Designing a nanobody against a bacterial DUF2442 domain-containing protein

The target is a bacterial DUF2442 domain-containing protein: MVEVNKAKYLGDYVINLSFNNGRSGNVNLEESLFNDKRAAFAVLRDKSEFSKFKVEHSTLVWGDEFELAAEYLFFLAFKDDPELQDQFKAWGYVA

The starting nanobody, numbered sequentially along its chain: QVQLQESGGGLVQAGGSLKLSCTASGLTVSTSNMGWFRQIARKKREFVASIRGVSGYTNYLDSVKGRFIISRDDAKNTLYLQMNSLKPEDTAVYYCAASKPGPLSRRAEDWEYWGQGTQVTVSS

Every structure here is a computed model, and every binding outcome is a prediction rather than a measurement.

Problem: Do the binder mutations Tyr57Phe and Ser99Asn compromise predicted recognition of the target?

Solution: No, predicted recognition is about the same, and the starting design stays. Tyr57 in CDR2 rests against target His57, while Ser99 in CDR3 grazes target Arg38. The mutant cannot be placed reliably, so its contacts are unknown.

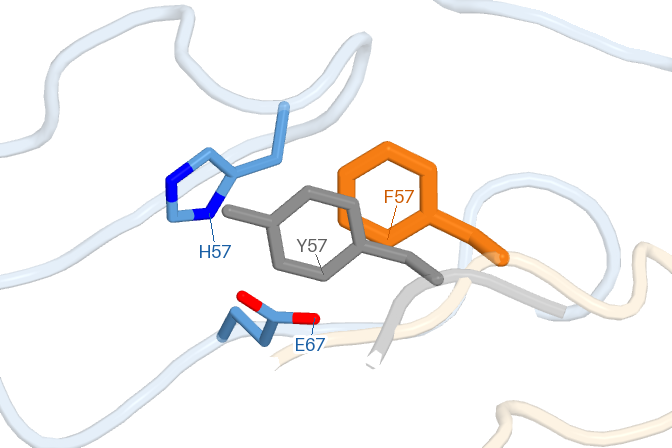
Tyr57Phe near target His57 and Glu67, with the old side chain gray, the new one orange and target residues blue. Only one of the repeated predictions is pictured each time, with dashes for its possible hydrogen bonds; the text counts only contacts that most of the models share.

Problem: Is the design with Val54Ile and Leu104Met predicted to improve on the start?

Solution: No, it is roughly equal, and neither mutation is kept. Either residue at CDR2 position 54 meets target Glu71 and Trp91. In CDR3, methionine retains leucine's backbone hydrogen bond with target Glu67 but loses the packing there.

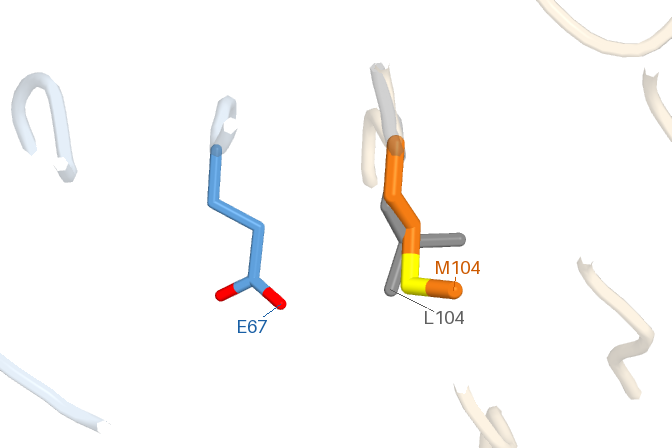
Leu104Met beside target Glu67.

Problem: Is predicted binding enhanced by Thr31Ile with Pro103Ile?

Solution: Yes, and this becomes the best design so far. Position 31 in CDR1 stays at the fringe, near target Ala90 and Trp91. Ile103 in CDR3 keeps proline's packing against target Arg38, Phe41 and Leu68, but loses Phe66, Tyr72 and a backbone hydrogen bond to Arg38. These contacts do not explain the gain, and this design alone cannot credit either mutation.

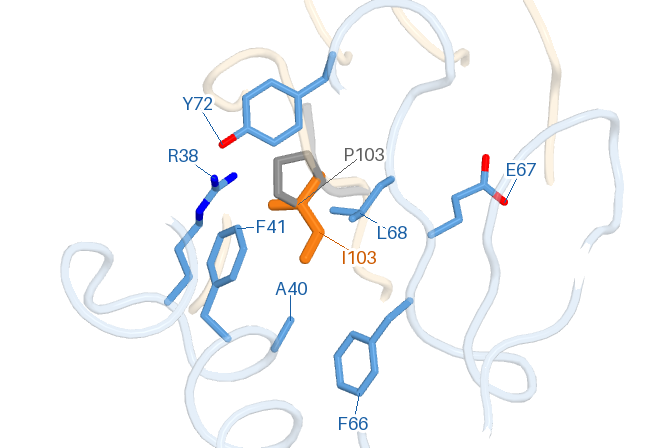
Pro103Ile among target Arg38, Phe41, Phe66, Leu68 and Tyr72.

Problem: Do Tyr57Gly and Ile103Pro compromise predicted binding relative to the best design so far?

Solution: Yes, and both are dropped. Glycine removes the side chain that touches and hydrogen-bonds to target His57, while proline reverses the change beside target Phe41 and Leu68. Either could matter, and the modeled complex is too uncertain to tell.

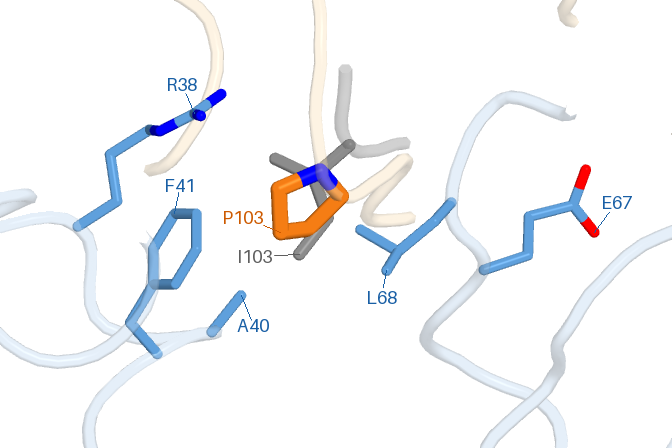
Ile103Pro near target Arg38, Phe41 and Leu68.

Problem: Does Leu104Trp compromise modeled recognition of the target?

Solution: No, modeled recognition improves greatly, and Trp104 is carried forward. It keeps the backbone hydrogen bond with target Glu67 and, where leucine lies against only that residue, spans Glu65, Phe66 and Glu67. The broad indole ring probably helps by covering more of this strand. Binder Ile103 also gains contact with target Tyr72, and binder Arg106 with target Glu65, although binder Tyr57 loses its hydrogen bond.

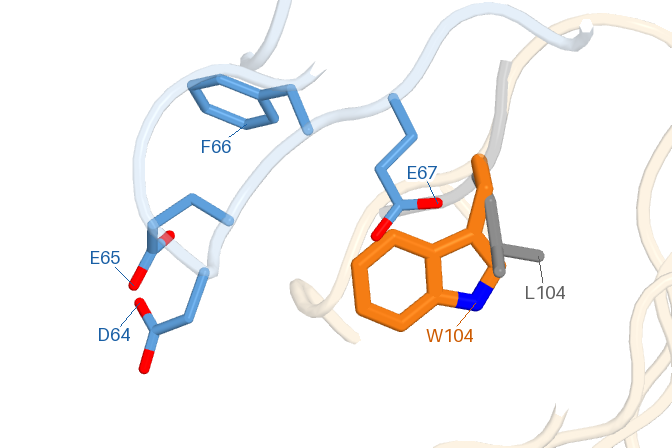
Leu104Trp along target Asp64, Glu65, Phe66 and Glu67.

Problem: Is Tyr57Glu predicted to improve on the best design so far?

Solution: No, it is a large step backward. The ring against target His57 gives way to a negative charge near target Glu67, and binder Gly102 loses its hydrogen bond to target Tyr93. Lost packing and charge repulsion may both contribute.

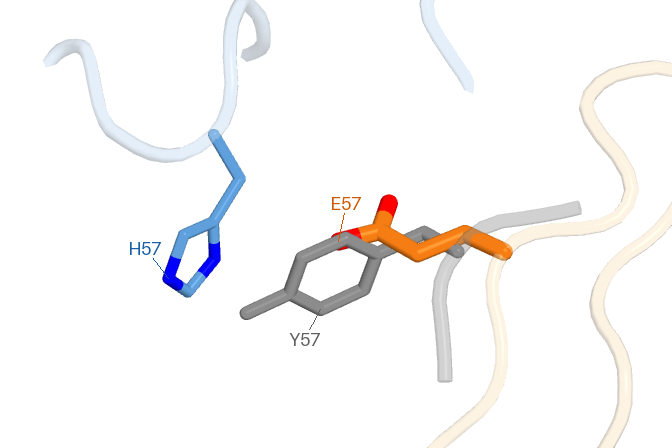
Tyr57Glu beside target His57.

Problem: Is computed binding enhanced by Pro101Leu with Ile103Leu?

Solution: No, it is predicted to be greatly diminished. Pro101 sits against target Tyr93, which Leu101 only brushes, and neighboring Gly102 loses its hydrogen bond there. Leu103 trades target Tyr72 for Ala40. Both replacements are hydrophobic, suggesting that shape matters in this part of CDR3.

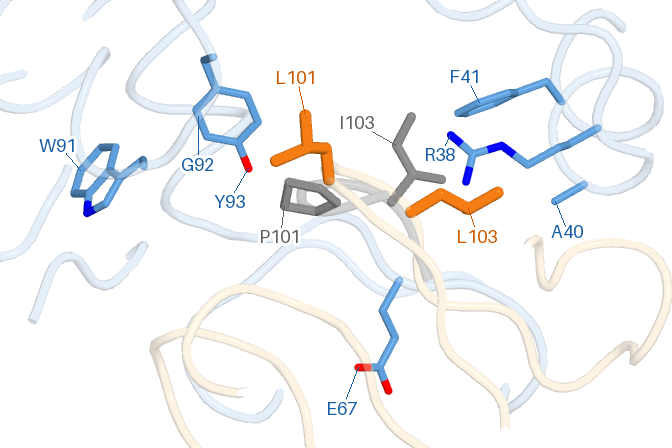
Pro101Leu and Ile103Leu near target Arg38, Ala40, Phe41 and Tyr93.

Problem: Do Ile31Leu and Glu109Asp compromise expected binding relative to the best design so far?

Solution: No, the design roughly matches it, and neither mutation is adopted. Leu31 settles more closely against target Trp91, while the shorter Asp109 and its CDR3 neighbor Asp110 lose their packing with target Ala39. The gain and losses may cancel.

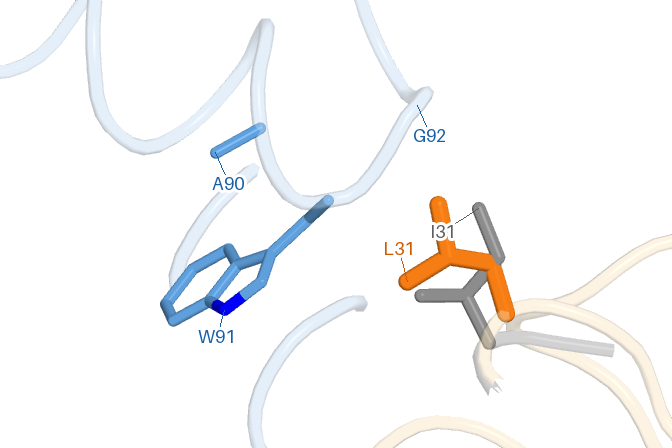
Ile31Leu beside target Ala90, Trp91 and Gly92.

Problem: Does Tyr57Asp compromise predicted recognition of the target?

Solution: Yes, severely. The short, acidic side chain only skims target Met1 and His57. As with glutamate, losing the aromatic surface against the histidine is a plausible cause.

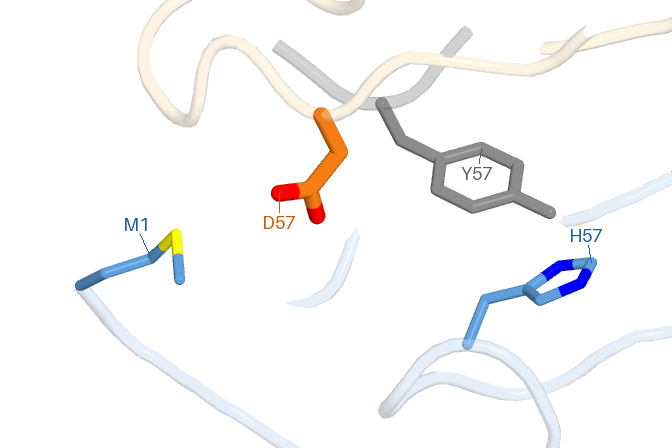
Tyr57Asp near target Met1 and His57.

Problem: Is Ser105Asn expected to be an improvement on the best design so far?

Solution: No, it is far worse. The small CDR3 serine fits against target Phe66. Asparagine may be too large there, but no dependable model of the complex confirms this.

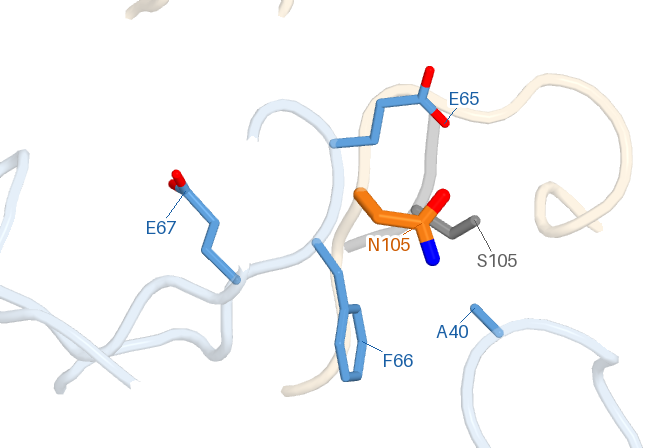
Ser105Asn near target Ala40, Glu65, Phe66 and Glu67.

Problem: Is modeled binding enhanced by Ser55Asp with Arg106Pro?

Solution: No, modeled binding falls sharply. Asp55 in CDR2 contacts target Met1 more closely than serine does, but brings a like charge near target Glu71. Pro106 loses arginine's packing and backbone hydrogen bond with target Glu65, consistent with proline having no amide hydrogen to donate. Binder Trp104 also loses contact with that glutamate. Either mutation could be responsible.

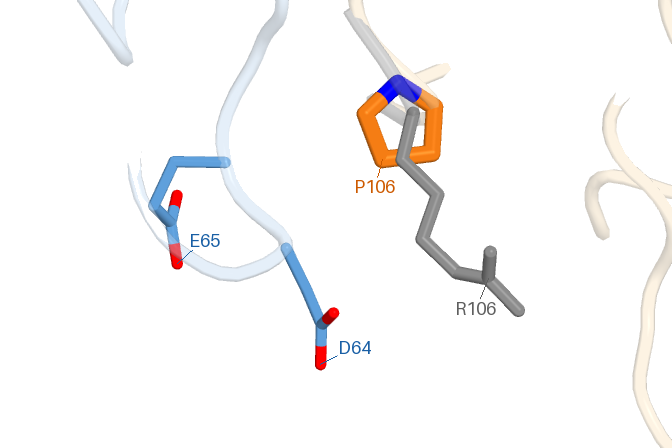
Arg106Pro beside target Asp64 and Glu65.

Problem: Do Arg52Leu and Glu109Gln compromise predicted binding relative to the best design so far?

Solution: Yes, by a wide margin. Arg52 in CDR2 forms a salt bridge with target Glu67, which uncharged leucine hardly reaches. Gln109 loosens the contact with target Ala39. The missing bridge is a likely cause, though it is not tested alone.

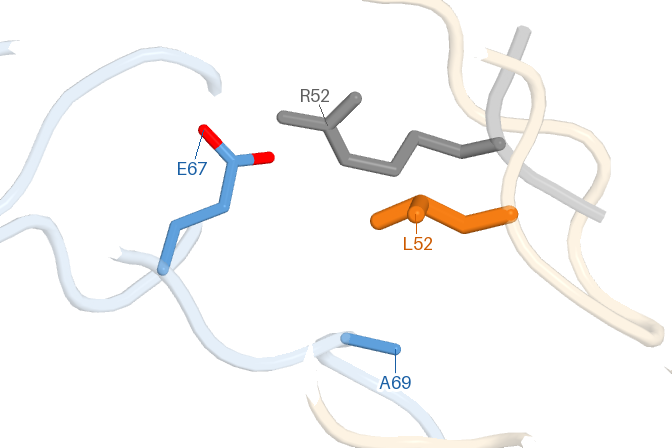
Arg52Leu near target Glu67 and Ala69.

Problem: Do Pro101Lys and Gly102Ser compromise computed recognition of the target?

Solution: Yes, greatly. Before the change, Pro101 leans on target Tyr93, and the Gly102 backbone hydrogen-bonds to target Ala69 and Tyr93. Rigid proline and flexible glycine may set the loop shape these bonds need, but the mutant's position on the target is uncertain.

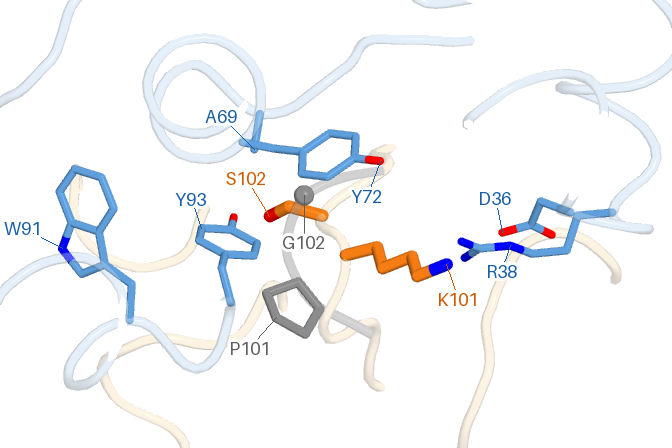
Pro101Lys and Gly102Ser near target Arg38, Ala69, Tyr72 and Tyr93.

Problem: Is Pro101Phe with Arg107Ile predicted to improve on the best design so far?

Solution: No, it is a major setback. Phe101 still meets target Tyr93, but binder Gly102 loses its hydrogen bond there, and binder Ile103 exchanges target Leu68 and Tyr72 for Phe66. Ile107 gives up arginine's salt bridge with target Glu65 and its contact with Phe66. Both an altered loop and the lost charge may count.

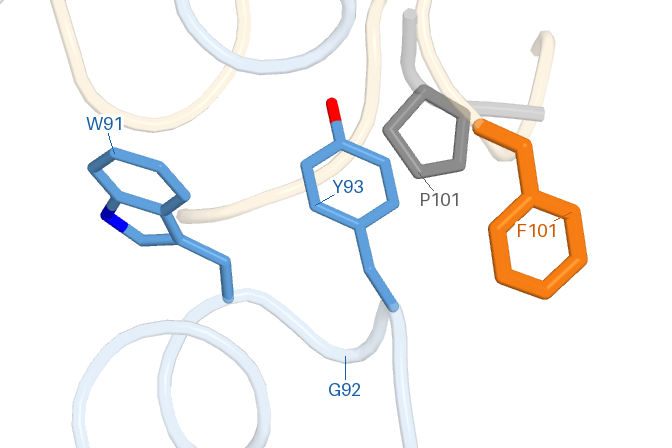
Pro101Phe beside target Trp91, Gly92 and Tyr93.

Problem: Is predicted binding enhanced by Arg52Tyr with Tyr57Phe?

Solution: No, it is expected to be much weaker. Tyr52 contacts target Glu67 and Ala69, but replaces the salt bridge with a hydrogen bond, while Phe57 only grazes target His57. New hydrogen bonds from binder Ser55 to target Glu71 apparently do not compensate.

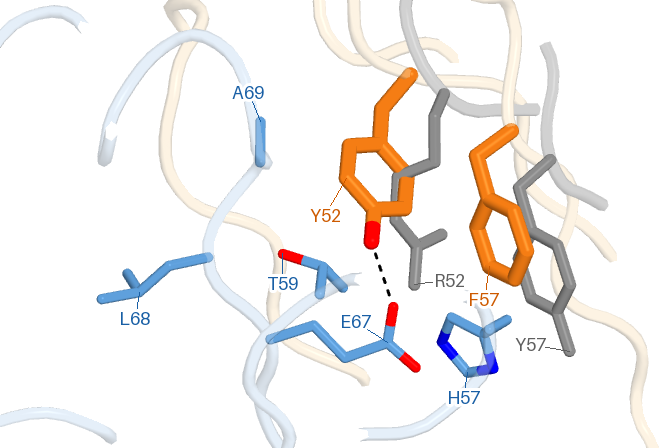
Arg52Tyr and Tyr57Phe near target His57, Glu67 and Ala69.

Problem: Does Val54Ile alone compromise modeled binding relative to the best design so far?

Solution: No, the two are about level, and valine stays. Both side chains lie against target Glu71 and Trp91, so the extra carbon seems to add little.

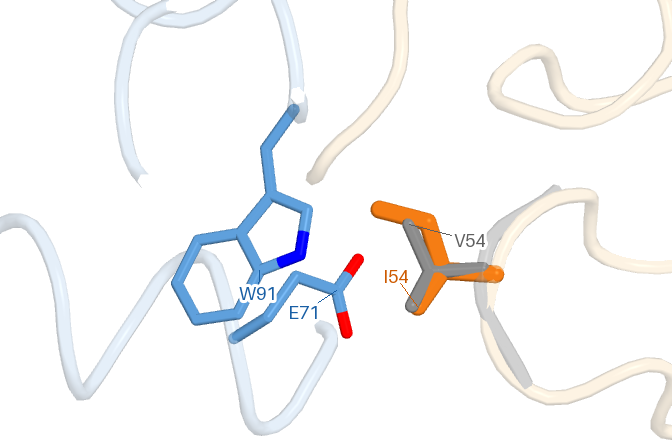
Val54Ile beside target Glu71 and Trp91.

Problem: Does Val54Ile with Trp104Phe compromise predicted recognition of the target?

Solution: Yes, predicted recognition suffers. Ile54 keeps the same contacts and is neutral alone, which points to position 104. Phenylalanine retains the backbone hydrogen bond and packing with target Glu67 but no longer covers Glu65 and Phe66. Like leucine and methionine, it seems to lack tryptophan's breadth.

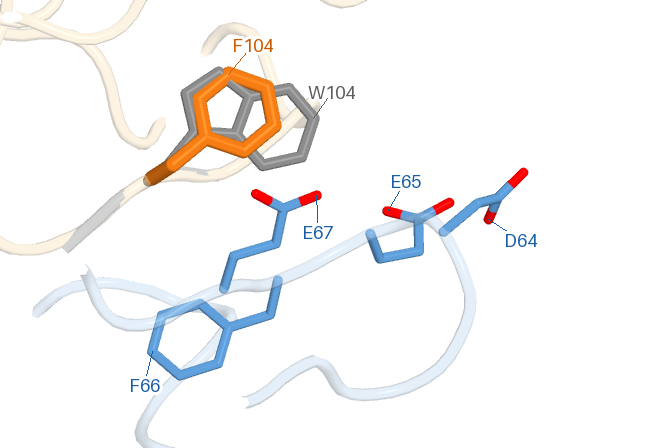
Trp104Phe along target Asp64, Glu65, Phe66 and Glu67.

Problem: Is Ser55Met with Asp110Trp predicted to improve on the best design so far?

Solution: No, it falls far behind. Met55 adds packing with target Met1 and Glu71. Trp110 reaches target Phe41 and Phe66 but forfeits aspartate's hydrogen bonds to the backbone of Ala39 and Ala40, at the start of a helix, where negative charge is generally favorable. Binder Val54, Tyr57 and Ile103 also lose contacts, so the added bulk may disturb the fit.

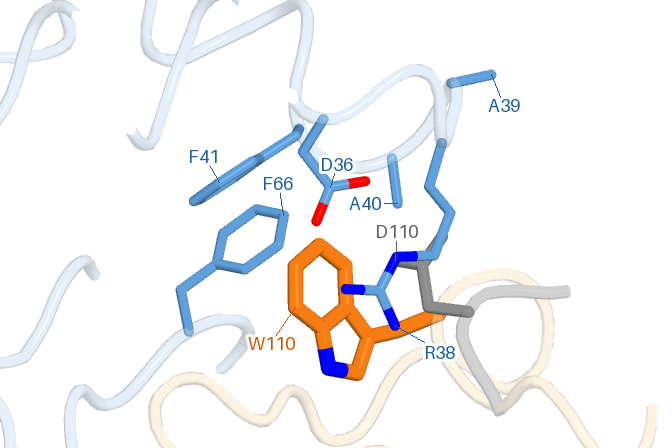
Asp110Trp among target Arg38, Ala39, Ala40, Phe41 and Phe66.

The best design overall carries Thr31Ile, Pro103Ile and Leu104Trp, has a confidently modeled interface, and is predicted to bind far better than the start: QVQLQESGGGLVQAGGSLKLSCTASGLTVSISNMGWFRQIARKKREFVASIRGVSGYTNYLDSVKGRFIISRDDAKNTLYLQMNSLKPEDTAVYYCAASKPGIWSRRAEDWEYWGQGTQVTVSS

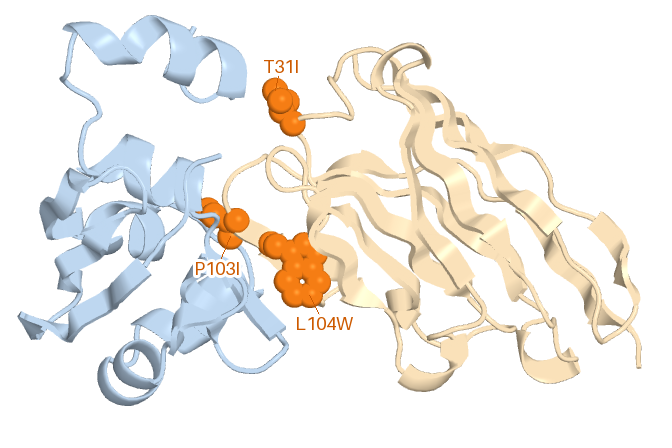
The final complex, with the target pale blue, the binder pale orange and side chains that differ from the start as orange spheres.

The predictions favor a CDR3 that follows the target's Glu65 to Leu68 strand, with tryptophan at binder position 104 and backbone hydrogen bonds from positions 102, 104 and 106. They also favor binder Arg52 and Arg107 opposite target Glu67 and Glu65, Ile103 against target Phe41, Leu68 and Tyr72, and Asp110 at the target's helix start, although the evidence for these comes from paired mutations.

Elsewhere in the binder, the models prefer an aromatic residue at 57, the small Ser105 and an intact Pro101 and Gly102, while 31 and 54 appear to tolerate similar aliphatic side chains. They argue against acidic residues at 57 and possibly 55, proline at 106, and bulk that comes at the cost of salt bridges or hydrogen bonds to the target's backbone.